Biochemist: The target is an OmpH family outer membrane protein from Terriglobia, possibly a single domain of it: MKASNLTCLKWRSVLLLTALTAFSAVAQTVSGPPPRVAIINAQKAVADTQEIKKAQATLEAKYRPRQEAIATLQQQLQSIQQQMNAPNQTPEKEAQLRSDGTLKQKQLQRLSEDLQADVNAERQDILGRAGRQMAEAVKQLAESRGIDVVIDVTNTIYYKPALDITAEATAAYDKAYPAK

The starting design is a 68-residue minibinder: SEKMELLKEAAKELMRLINAVKNEINREKRRRGKSGSKKVKELKKILKILRAALKIVQRAMLKIMIFQ

Predicted structure:
Amino acid sequence: MKASNLTCLKWRSVLLLTALTAFSAVAQTVSGPPPRVAIINAQKAVADTQEIKKAQATLEAKYRPRQEAIATLQQQLQSIQQQMNAPNQTPEKEAQLRSDGTLKQKQLQRLSEDLQADVNAERQDILGRAGRQMAEAVKQLAESRGIDVVIDVTNTIYYKPALDITAEATAAYDKAYPAK
Amino acid sequence: SEKMELLKEAAKELMRLINAVKNEINREKRRRGKSGSKKVKELKKILKILRAALKIVQRAMLKIMIFQ
Repeated sequence: MKASNLTCLKWRSVLLLTALTAFSAVAQTVSGPPPRVAIINAQKAVADTQEIKKAQATLEAKYRPRQEAIATLQQQLQSIQQQMNAPNQTPEKEAQLRSDGTLKQKQLQRLSEDLQADVNAERQDILGRAGRQMAEAVKQLAESRGIDVVIDVTNTIYYKPALDITAEATAAYDKAYPAK
Repeated sequence: SEKMELLKEAAKELMRLINAVKNEINREKRRRGKSGSKKVKELKKILKILRAALKIVQRAMLKIMIFQ
């Protein structure tokens, strides 16, 4: 009875000491070196890419004729308004100007809405793809630098400027996805 | 946006000025009967400048619509 209790106590102490050392090893592994953090302005990083800069110019050239057609309608409507304000208008001429003005105003509204919708759709498609490609470029950059987490500026209150990888992310994007 | 509204107002004023200059050119042509008068040539230079300015404003508006 007394010898069994002493032997049991020794084994309980050995098991407790073994558990403590194992717990210390796990705690030491979990607490390793602090994670490396970087900050990105993803919107700025995408906007600064050569692909987006080239897409800006391409879309401007693509939509310029439609904007010019809208501008012509605006000039014609302004001319109609000036003619309606002029002296020596016959009732027949005034009715013609009002009818023409109404038709051109409807056409202007339609063309303006269509231009805005088409530009918005194409912009969203381009930025959606560029956003996914930027996420991949940032992942590759982070892996190559041993960065453990990249946080967007919109999720921060403060960060040290040294943590900012926005410009490097743009450079990595341009290398991985050269503008045509 | 505030920038887009300023550009719209600038475009509206430029269009008004362009139309005023065009009307003055036509009035001068009817009065003199010559398209090549010194005043008509001077007004055509002004019209060219106003049209260039309007084009710059319209391009800025399109640029903002796309990615800015």

How does it sit?

Structural biologist: Mainly on its second helix. Binder F67 nestles among the target's I52, A55, Q56, L59, R123, I126 and L127, with I66 and M65 making further contacts nearby. Binder L62 lies against target E60, Y63 and Q67, while M15, on the first helix, meets target Q74 and Q75. All structures and shifts in binding here are computed, and none has been checked by measurement.

Biochemist: What does M15->L/N19->I/R59->K do?

Structural biologist: Predicted affinity falls sharply. L15 keeps methionine's partners, and I19 rests on target Q78 and Q82, which asparagine only grazed. R59 lay against the similarly charged target R64, whereas K59 just brushes E60. These modest differences don't explain so large a loss, and no single change can be blamed.

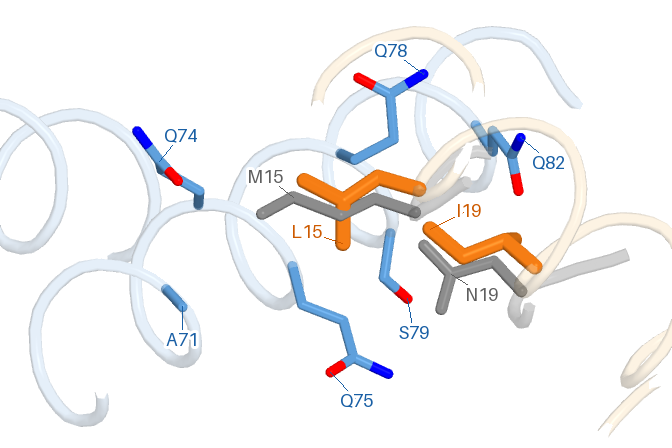
M15->L and N19->I near target Q74, Q75, Q78 and Q82, with old side chains gray, new ones orange and target residues blue. Throughout, dashed lines are the polar contacts of just the one model drawn; only those that persist from model to model count as bonds in the text.

Biochemist: What about F67->Y?

Structural biologist: Computed binding goes down. Tyrosine touches target Q56 and hydrogen-bonds to E60, but gives up phenylalanine's other contacts, and binder I66 loses its backbone hydrogen bond to target R123. The added hydroxyl probably suits that largely hydrophobic pocket poorly.

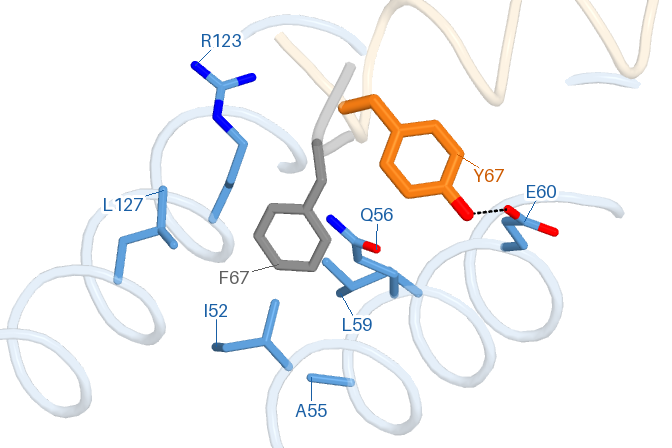
F67->Y with target I52, A55, Q56, L59, E60, R123 and L127.

Biochemist: And F67->K?

Structural biologist: That is predicted to diminish binding too. Lysine only skims target Q56 and R123. A few contacts appear elsewhere, including a backbone hydrogen bond from binder Q68 to R123, but they apparently cannot make up for the ring. A charged tip is an unlikely match for leucines and isoleucines.

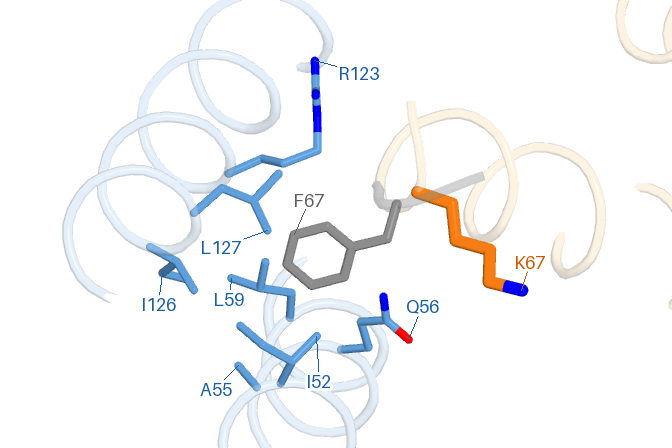
F67->K with target I52, Q56, L59, R123, I126 and L127.

Biochemist: How does Q58->W fare, further back along that helix?

Structural biologist: Predicted affinity decreases. Glutamine made a hydrogen bond, involving the backbone, with target Q67. Tryptophan drops it and leans on target A71 and Q75. The polar link may be worth more than the added surface.

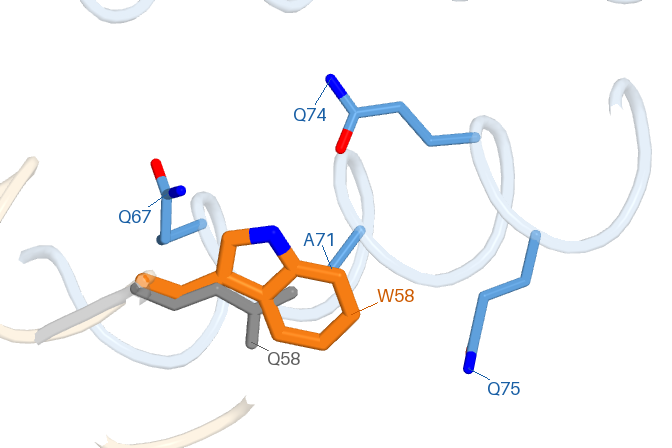
Q58->W beside target Q67, A71, Q74 and Q75.

Biochemist: What happens with N19->T/L62->F/K63->R?

Structural biologist: Computed binding goes down steeply, and the binder can no longer be placed reliably. Previously N19 lightly touched a glutamine-rich stretch of the target, L62 sat against E60, Y63 and Q67, and K63 lay on E60. This step alone cannot separate the three changes.

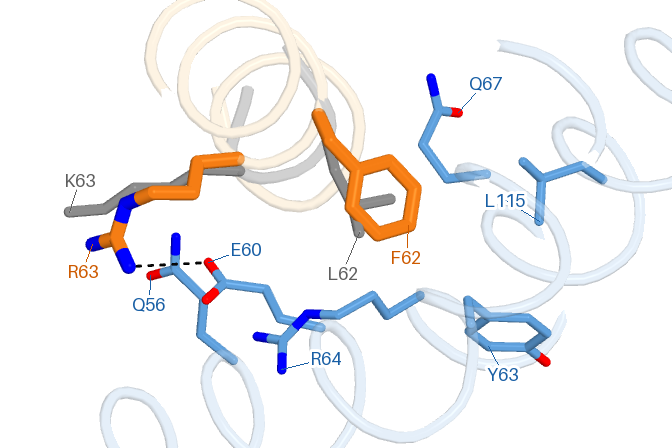
L62->F and K63->R near target Q56, E60, Y63, R64 and Q67.

Biochemist: Suppose the only change is L62->N.

Structural biologist: Predicted affinity drops a long way, again without a trustworthy pose. Asparagine is close to leucine in shape, but polar. I infer that the target's Y63 ring and the carbon stems of E60 and Q67 need a hydrophobic partner.

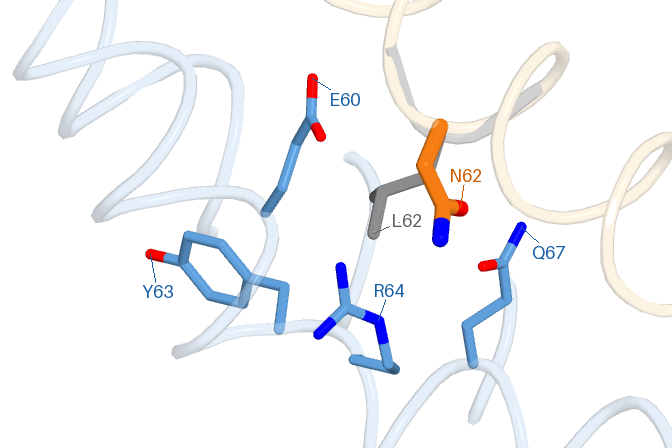
L62->N, laid onto the baseline pose, with target E60, Y63, R64 and Q67.

Biochemist: What comes of R16->F/R59->L/L62->F?

Structural biologist: It is predicted to diminish binding severely, leaving the placement uncertain. R16 had only glancing contact with target Q78 and Q82. Replacing R59 removes a positive charge beside target R64, which might seem helpful, but any benefit is hidden in a step that also replaces L62.

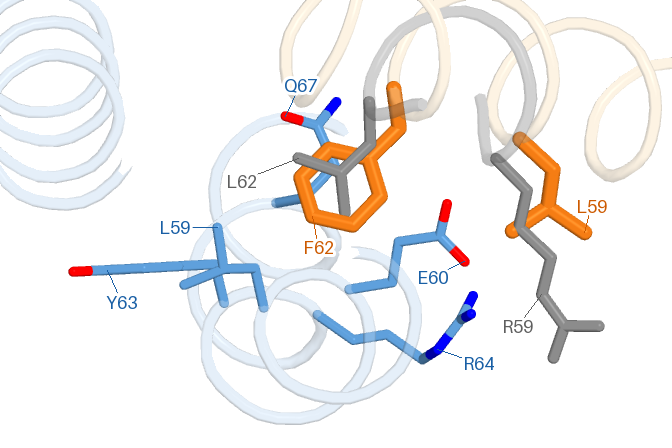
R59->L and L62->F with target L59, E60, Y63, R64 and Q67.

Biochemist: And L62->F by itself?

Structural biologist: Predicted affinity decreases greatly, with no dependable binding mode. Being hydrophobic is evidently not enough: the large, flat ring may not fit where leucine tucks against target Y63. This change could account for the losses in both combinations that contained it, though their other changes remain unjudged.

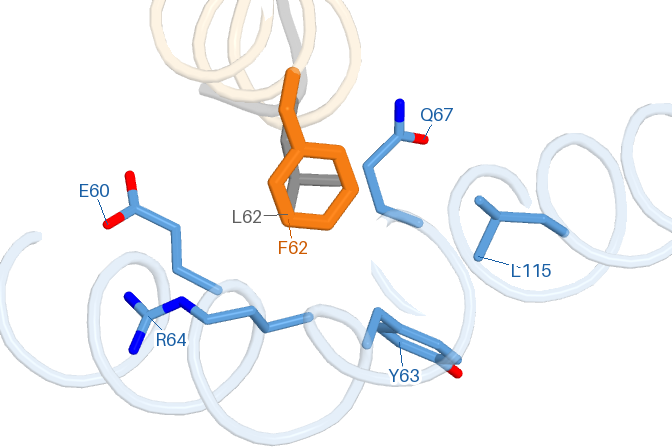
L62->F among target E60, Y63, R64, Q67 and L115.

Biochemist: Take N23->H/L62->V/F67->S.

Structural biologist: Computed binding goes far down, and no convincing complex emerges. N23 hardly reached target Q82. Valine shortens the side chain facing Y63, and serine removes the ring from the I52 and L127 pocket. Shrinking both anchors is a plausible cause, but their shares are unknown.

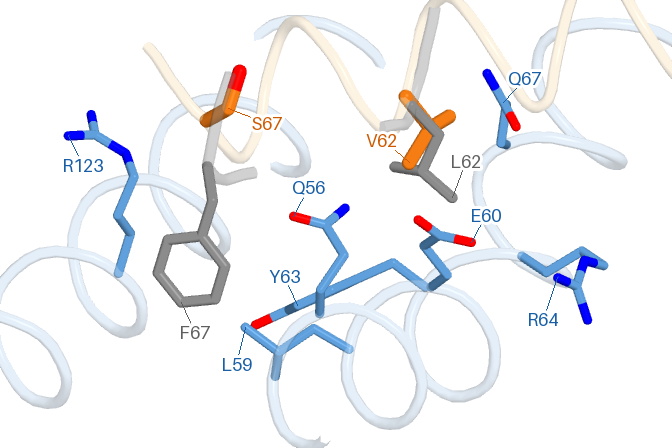
L62->V and F67->S, laid onto the baseline pose, near target Q56, L59, Y63, Q67 and R123.

Biochemist: What does L62->Q give?

Structural biologist: A large fall in predicted affinity, with the pose unresolved. Glutamine has more reach than asparagine, yet still brings an amide to the surface that leucine covered around target Y63. The position seems to require both leucine's size and its nonpolar character.

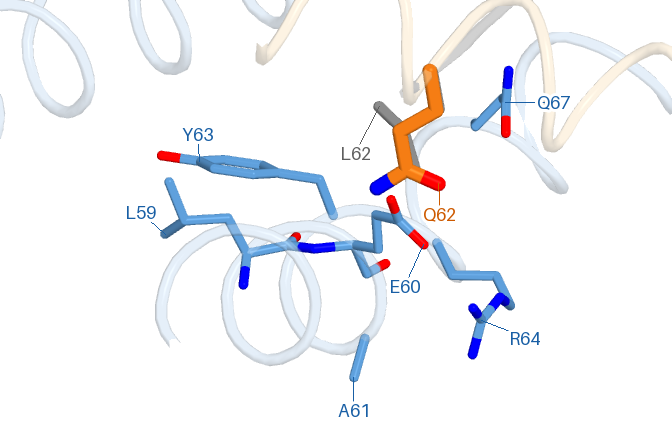
L62->Q, laid onto the baseline pose, with target E60, Y63, R64 and Q67.

Biochemist: What about Q68->G, at the binder's tail?

Structural biologist: It is predicted to boost binding, and becomes the baseline. Neither glutamine nor glycine holds a lasting contact with the target, although binder L62 now also touches target R64. A more flexible end might let the neighboring helix settle, but the contacts don't establish that.

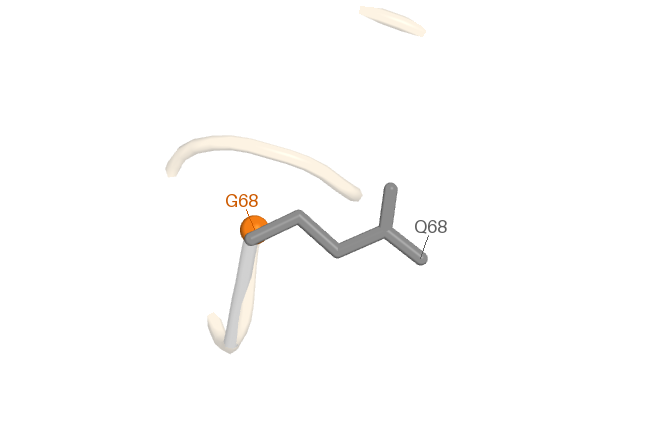
Q68->G, with no target residue close enough to be drawn.

Biochemist: On that baseline, what does A10->I/Q58->N/L62->F do?

Structural biologist: Predicted affinity falls heavily, and the binder has no reliable position. A10 made no regular contact with the target, and Q58 supplied the hydrogen bond to target Q67. Phenylalanine at 62 is the likeliest cause, given its effect alone, so we learn little about the other two.

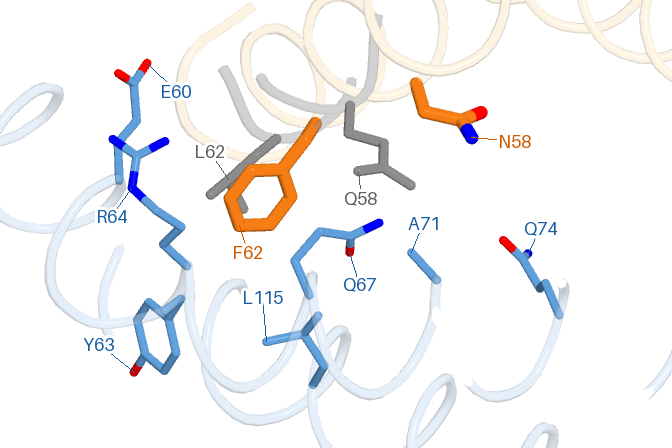
Q58->N and L62->F near target E60, Y63, R64, Q67 and A71.

Biochemist: And N19->D/R51->Q/K63->R?

Structural biologist: Computed binding goes up, and all three join G68 in the baseline. D19 rests on target S79 and Q82, where asparagine made only faint contact, and binder R16 now settles against target Q78. R63 retains lysine's contact with target E60 and its backbone hydrogen bond with Q56, and adds a salt bridge to E60. Position 51 stays out of steady contact. The salt bridge and closer first-helix contacts could both help, but no change is isolated.

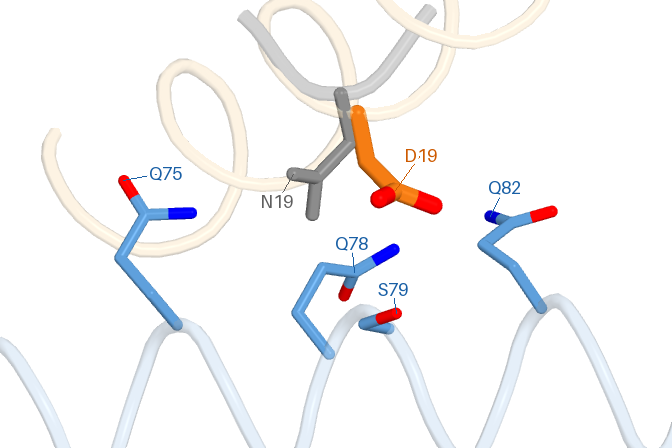
N19->D facing target Q75, Q78, S79 and Q82.

Biochemist: How about F67->A?

Structural biologist: Predicted affinity decreases, so the baseline keeps phenylalanine. Alanine scarcely reaches target Q56 and R123, and the contacts with I52, A55, L59, I126 and L127 vanish. Further away, binder R16 lets go of target Q78, and D19 of S79. A methyl group is presumably too small to fill the pocket.

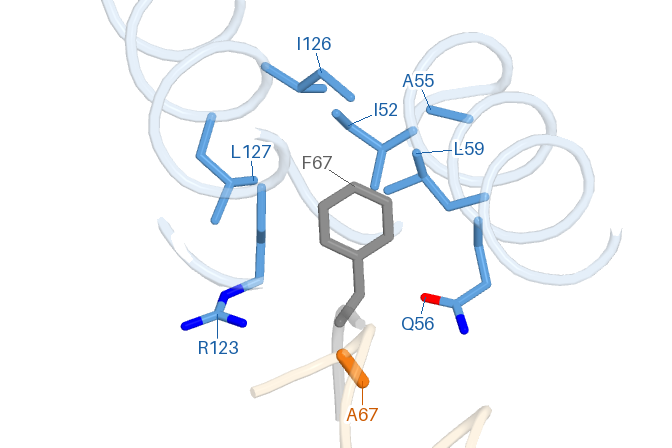
F67->A with target I52, Q56, L59, R123, I126 and L127.

Biochemist: What is the result of L54->Y/I66->S/F67->I?

Structural biologist: Computed binding goes down drastically, and no pose is credible. L54 only brushed target Q75, but I66 covered Q56, L59 and E60, and F67 occupied the adjoining pocket. Trimming both neighbors probably strips away too much hydrophobic contact, though tyrosine may contribute too.

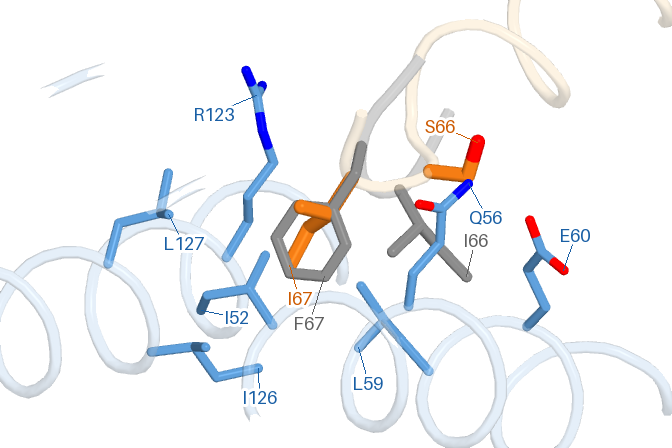
I66->S and F67->I near target I52, Q56, L59, E60, R123 and L127.

Biochemist: Which design comes out best overall?

Structural biologist: The one carrying N19->D/R51->Q/K63->R/Q68->G. Its predicted affinity rises far above that of the start, and its interface is modelled with confidence: SEKMELLKEAAKELMRLIDAVKNEINREKRRRGKSGSKKVKELKKILKILQAALKIVQRAMLRIMIFG

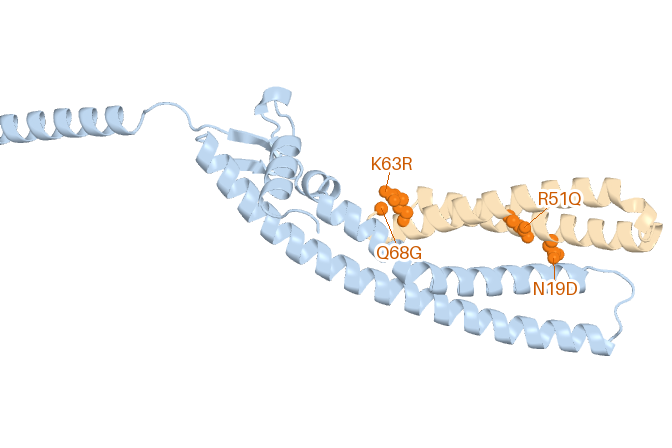
The whole final complex, with the target pale blue, the binder pale orange and side chains that differ from the start as orange spheres.

Biochemist: So what does this target want from a binder?

Structural biologist: The predictions favor two hydrophobic anchors on the second helix: leucine at 62 against target Y63, and phenylalanine at 67 in the pocket lined by I52, L59, I126 and L127. Binder M65, I66 and M15 add nonpolar contact, though none is tested alone.

Around that core, they favor glutamine over tryptophan at 58, bonding to target Q67, and glycine over glutamine at 68. Arginine at 63, pairing with target E60, and aspartate at 19, facing S79 and Q82, are supported only as a group with glutamine at 51.

Above all, they argue against an amide or an aromatic ring at 62, and then against a hydroxyl-bearing ring, a positive charge or a very small side chain at 67.